An exposed phenylalanine on a helix of YafQ, an mRNA interferase from Gammaproteobacteria, gave a 91-residue minibinder a ring around which to gather its side chains. All structures and effects described here were computed, and none rests on a binding measurement.

Target sequence: MLKIRYSNHFKKDFKKVRNLPLPDLKAIFEVISTLEKGLTLDKKYKDHELSGNWAKFRECHIKPDQLLIYKINSDELQLARLGTHSDLF

Starting binder: NLIKSIYNFLKSLLTFIIDPALAASKNHKHLEEEYDKKIDRLVKEAIEEAEKMKKEYPKEVKELKKNKKKFTKKLKKDIKKIMKEKIKALQ

Backbone model:
């Protein structure tokens, strides 16, 4: 199990979603839990590397317009951002 | 057992959202009150989802609905304990 690290920006992003209905919370939890276990995400999540300012980070789509930006480094899962494409780019 | 699976899922989900909430909040007493209300809502929603499986699990769905108060009270106690342990670890 990777140790989860939360960026300051992720904490603010999460505050916006922490009161969503159970199905939405379940979707977020299932993706992050899969990553915490060091497992590969299903292809439907469109997980891929980012470049430019986000070099070495990855992005996946929990939902079509709900993006998670993260990085796995050593034994850590670093959660960077959680939001819409408009919020993050 | 469906009831145990639902309980463990909700406990895991609630435990997962505690860490970023604690790191973002300065008022930990308010956070405990927020979680009590959140647990009431999530249990209600979980029962609504379990009702979709009533044909497959009729006895367990009926039992969960009958014992909603006991289920909720136990979950609130477990989550409150976890939250207090995490708050203590921050000090």
């Amino acid at each position: 199990m990777l140790k989860i690290r939360y960026s300051n920006h992720f904490k603010k992003d999460f505050k916006k979603v922490r009161n969503l209905p159970l199905p939405d919370l379940k979707a977020i939890f299932e993706v992050i839990s899969t990553l915490e276990k060091g497992l590969t995400l299903d292809k439907k999540y469109k997980d891929h590397e980012l470049s430019g300012n986000w070099a070495k980070f990855r992005e996946c789509h929990i939902k079509p317009d709900q993006l998670l930006i993260y990085k796995i480094n050593s034994d850590e899962l670093q959660l960077a951002r959680l939001g819409t494409h408009s919020d993050l780019f | 057992n469906l009831i145990k699976s639902i309980y463990n899922f909700l406990k895991s989900l609630l435990t997962f959202i505690i860490d970023p909430a604690l790191a973002a909040s300065k008022n930990h007493k308010h956070l405990e009150e927020e979680y009590d209300k959140k647990i009431d809502r999530l249990v209600k929603e979980a029962i609504e989802e379990a009702e979709k499986m009533k044909k497959e699990y009729p006895k367990e769905v009926k039992e969960l609905k009958k014992n909603k108060k006991k289920f909720t009270k136990k979950l609130k106690k477990d989550i409150k304990k976890i939250m207090k342990e995490k708050i203590k670890a921050l000090q």

That phenylalanine was target F29, and F9, S12, L13 and F16 of the binder's first helix lay against it. The same helix continued across target F14, Y6 and K11. The second helix followed the target's R18–P21 loop and the adjoining L22, largely through polar contacts. Each design was made from the best sequence so far, called the parent sequence.

## Design 1: E45L

E45L was predicted to bind far worse. Binder E45, on the second helix, had rested against target L22 and hydrogen-bonded to its backbone. A leucine side chain cannot make that bond, which may be why the mutant could not be placed reliably on the target.

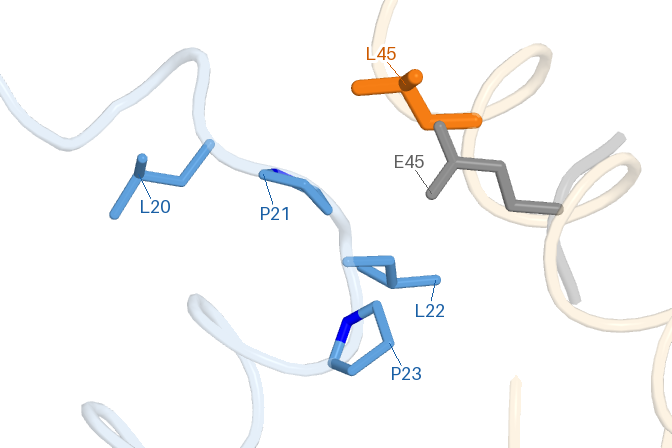
E45L beside target L20, P21, L22 and P23, with the old side chain gray, the new one orange and target residues blue. Only one of the repeated predictions is pictured each time, with dashes for its possible hydrogen bonds; some don't hold up in repeat predictions, and the text doesn't count them.

## Design 2: D19E/L42D

D19E/L42D was expected to hurt badly. Binder D19 had touched target Y6, and binder L42 had covered target L22. The mutant had no dependable binding geometry. Putting a charge against a leucine is a plausible cause, although neither mutation was tested alone.

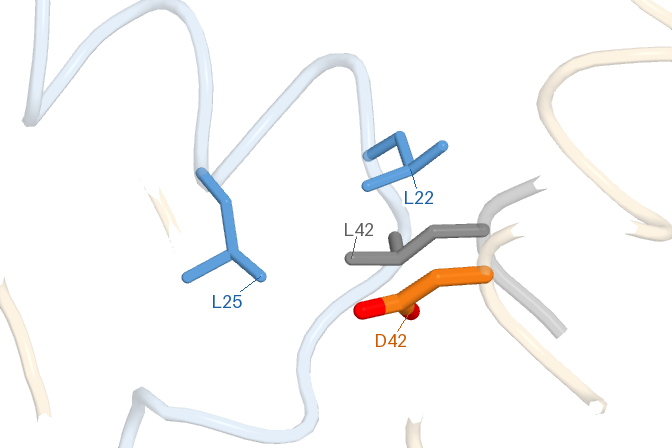
L42D with target L22 and L25.

## Design 3: A23I/E45K

A23I/E45K was predicted to impair binding severely. Binder A23 had sat against target K11, where isoleucine would need more room. Lysine at 45 cannot accept a hydrogen bond from the target backbone as glutamate can. Either could have mattered, but no trustworthy complex emerged to separate them.

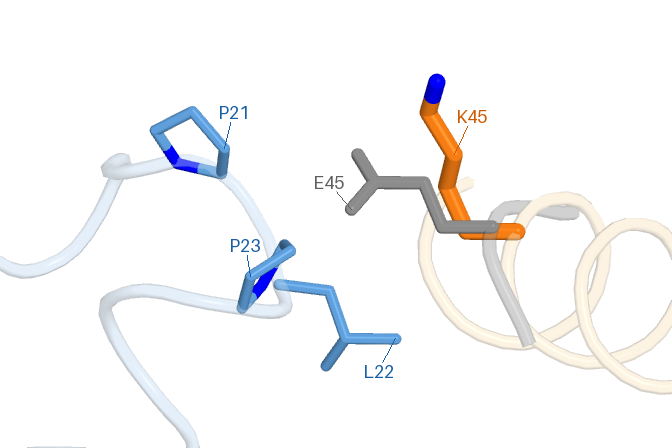
E45K next to target P21, L22 and P23.

## Design 4: N27D/Y57F

N27D/Y57F left predicted binding about the same. Both positions lay in binder loops and made no lasting contact with the target before or after mutation. The starting binder remained the parent sequence.

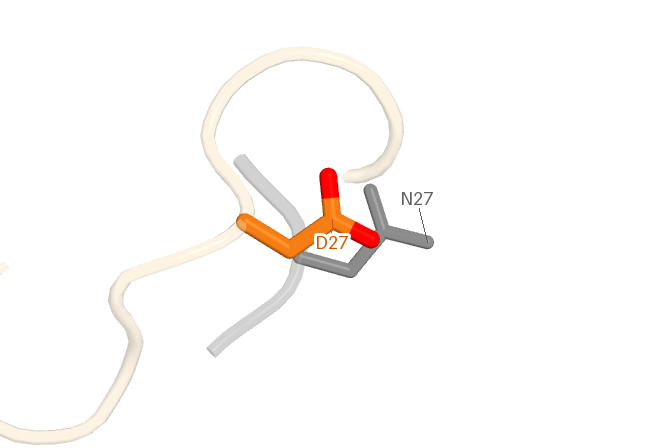
N27D, with no target residue near enough to draw.

## Design 5: F16E/E49D

F16E/E49D was expected to be a much weaker binder. Binder F16 had nestled among target F14, F29 and I32, whereas binder E49 only grazed target P23. The mutant's placement was uncertain, but trading an aromatic ring for a carboxylate in such an oily patch seems the likelier problem.

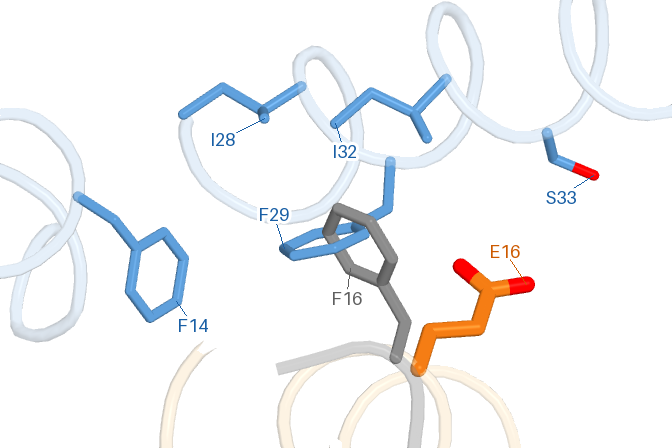
F16E among target F14, I28, F29, I32 and S33.

## Design 6: A21E/K38R

A21E/K38R was predicted to bind better. Binder A21 had hardly reached target R18, but glutamate formed a salt bridge with it and packed against both R18 and target F14. Binder F16 also gained contact with target I28.

At binder position 38, arginine kept lysine's hydrogen bond to target N19, lost the one to the R18 backbone and brought its positive charge close to R18. The salt bridge therefore looks like the more natural explanation, though the pair was not separated. Both mutations entered the parent sequence.

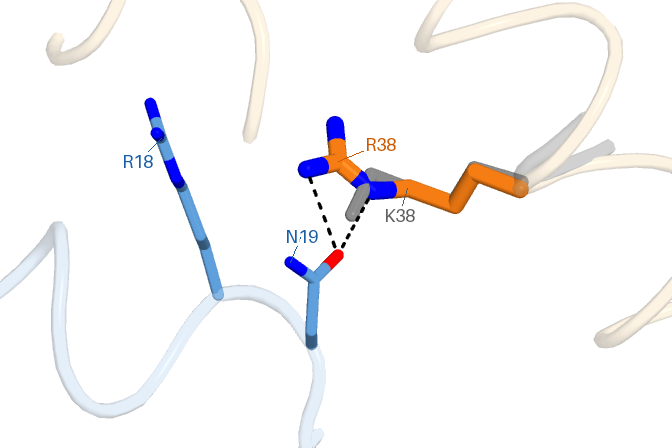
K38R beside target R18 and N19.

## Design 7: P20V/E21P

P20V/E21P was predicted to impair binding. Valine kept binder P20's contacts with target Y6 and F14 and added F10, but proline at 21 gave up the salt bridge to target R18. Binder F16 and I17 also lost touch with target I28 and L25, respectively. Moving a proline along the helix may have disturbed its fit, and the pair was dropped.

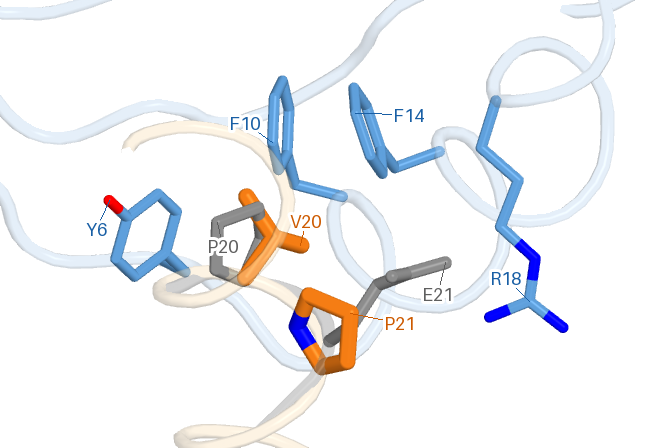
P20V/E21P with target Y6, F10, F14 and R18.

## Design 8: S12M/F16I

Predicted binding was far worse with S12M/F16I. Binder S12 had lain against target F29, while binder F16 spanned target F14, I28, F29 and I32. No reliable arrangement was found for the mutant. Methionine may have crowded F29, or the shorter, branched isoleucine may have failed to fill the ring's space.

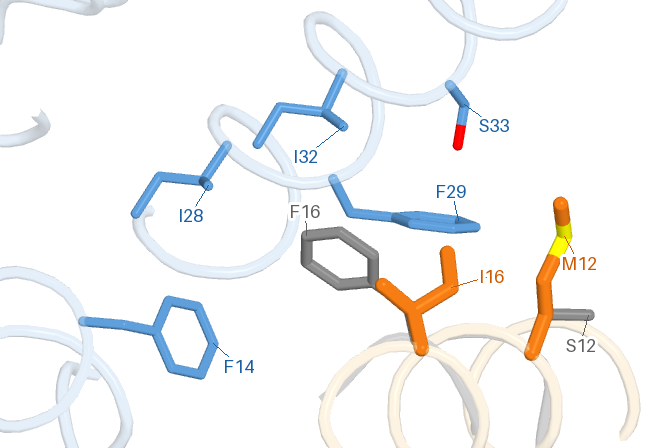
S12M/F16I laid onto the earlier design's pose, near target F14, I28, F29, I32 and S33.

## Design 9: I18L

I18L was expected to help, and it joined the parent sequence. Neither side chain at this first-helix position made steady contact with the target, and binder E21 lost its packing against target F14, so the contacts do not explain the gain. Leucine generally suits helices better than isoleucine, which might have contributed.

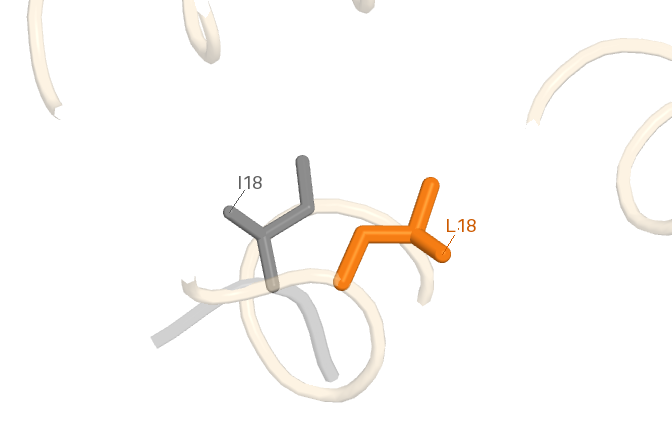
I18L, with no target residue within drawing range.

## Design 10: E21A/R38L

E21A/R38L was expected to be a weaker binder. In the current parent model, binder E21 touched target Y6, while binder R38 packed against target R18 and hydrogen-bonded to its backbone and to N19. Both replacements merely brushed R18. New packing elsewhere, including binder L10 against target L22, apparently did not make up for the losses.

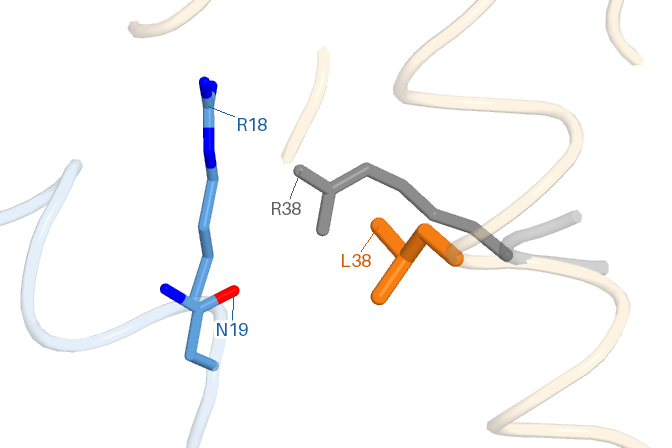
R38L near target R18 and N19.

## Design 11: E45F

E45F was predicted to bind much worse. The ring packed against target P21 and L22, but the hydrogen bond to the L22 backbone vanished. Binder R41 also lost its bond to the target L20 backbone, while gaining one to N19. Together with E45L, this suggests that hydrophobic contact could not replace glutamate's hold on the backbone.

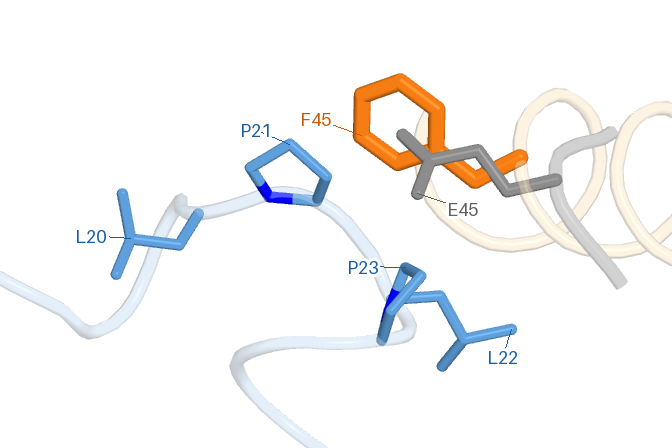
E45F alongside target L20, P21, L22 and P23.

## Design 12: L22I/R38Y

L22I/R38Y was expected to hurt. The binder's own L22 had touched target Y6, F10 and F14, and isoleucine no longer reached F10. Tyrosine at 38 kept the packing and backbone bond with target R18 but lost the bond to N19. Binder L42 also came away from target L22, so several small losses may have added up.

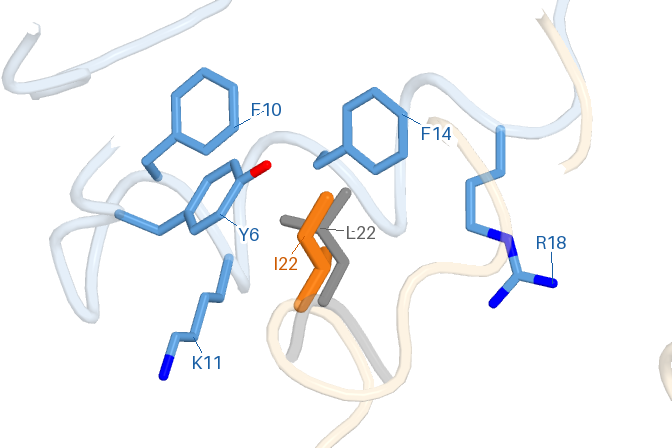
Binder L22I with target Y6, F10, K11, F14 and R18.

## Design 13: A23Y/R38D

A23Y/R38D was predicted to bind about as well as the parent sequence. Tyrosine lay against target R18, which binder A23 had only skimmed. Aspartate at 38 replaced a like-charge approach to R18 with a salt bridge, but gave up arginine's hydrogen bonds to the loop. Gains and losses may have cancelled, and neither mutation was kept.

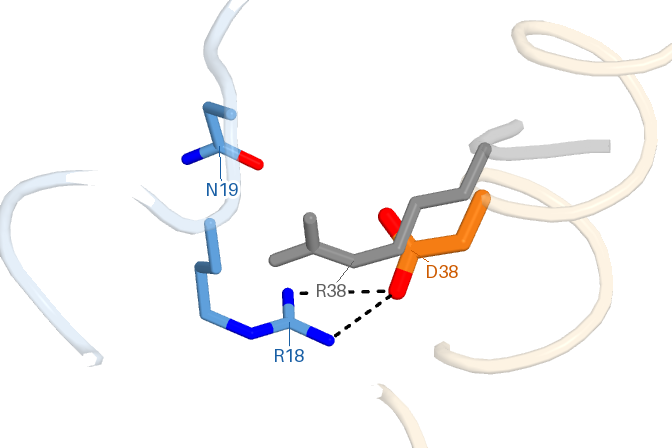
R38D next to target R18 and N19.

## Design 14: E45M/A46L

A large loss of binding was predicted for E45M/A46L. Methionine touched target P21 in place of glutamate's packing and backbone bond at target L22, and binder R41 again lost its bond to the target L20 backbone. Binder position 46 made only marginal contact with target L22 either way, so losing E45 was the more probable cause.

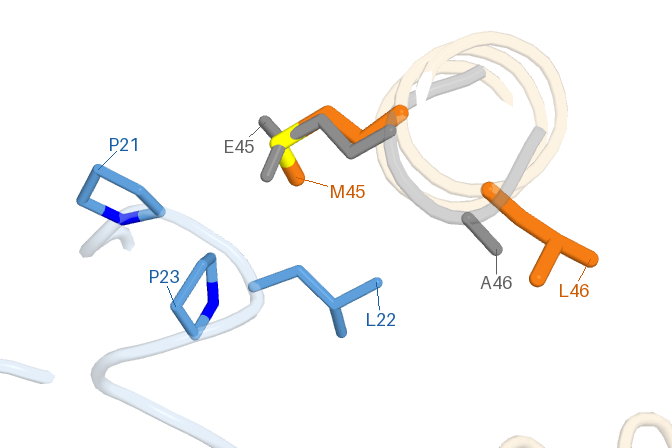
E45M/A46L beside target P21, L22 and P23.

## Design 15: L13I/R38Q

With L13I/R38Q, predicted binding was essentially unchanged. Isoleucine preserved binder L13's contacts with target L25 and F29 and added target L22. Glutamine at 38 kept the hydrogen bond to target N19 while shedding both the contacts with R18 and the nearby like charge. The pair looked like an even trade and was not carried forward.

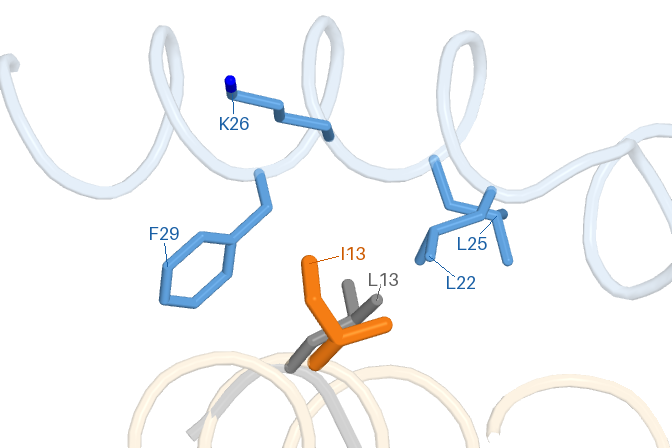
L13I among target L22, L25, K26 and F29.

## Design 16: P20I/M83I

P20I/M83I was predicted to improve binding, and both mutations were kept. Binder P20 had no steady target contact in this parent sequence, whereas isoleucine packed against target Y6, F10 and F14. Position 83, on the binder's third helix, stayed out of the interface.

A hydrophobic side chain meeting that aromatic cluster is the likelier source of the gain, though M83I cannot be ruled out. Valine had reached the same rings in design 7, where the accompanying E21P may have masked any benefit.

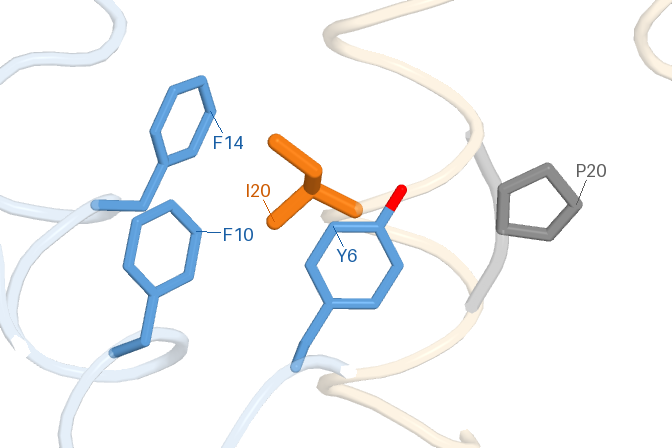
P20I with target Y6, F10 and F14, the old binder laid onto the new pose.

## What the predictions favored

Design 16 was the best overall. It carried I18L/P20I/A21E/K38R/M83I and was predicted to bind far better than the starting binder, with a confidently modelled interface.

Final binder: NLIKSIYNFLKSLLTFILDIELAASKNHKHLEEEYDKRIDRLVKEAIEEAEKMKKEYPKEVKELKKNKKKFTKKLKKDIKKIIKEKIKALQ

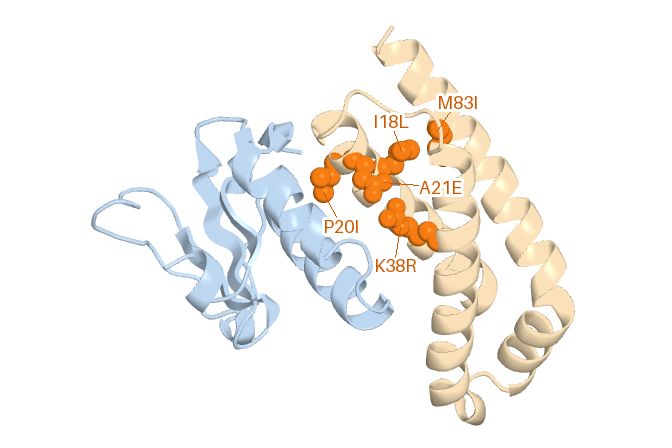
The final complex, with the target pale blue, the binder pale orange and side chains that differ from the start as orange spheres.

Against YafQ, the predictions favored a hydrophobic face on the binder's first helix. Binder F9, L13 and the small S12 surrounded target F29, the aromatic F16 bridged target F14, I28, F29 and I32, and I20 extended the packing to target Y6 and F10. At the edge of this face, acidic E21 paired with target R18.

On the second helix, they favored hydrogen bonds to the target's loop. Glutamate at binder position 45, bonded to the target L22 backbone, had the clearest support. Binder R41 held the backbone of target N19 and L20, and hydrophobic L42 covered target L22. Position 38 appeared to accept several polar side chains, while designs with leucine or tyrosine there were predicted to bind worse.

Above all, the predictions argued against replacing binder E45. On the less direct evidence of paired mutations, they also discouraged removing the ring at 16, putting a charge at 16 or 42, and introducing proline at 21.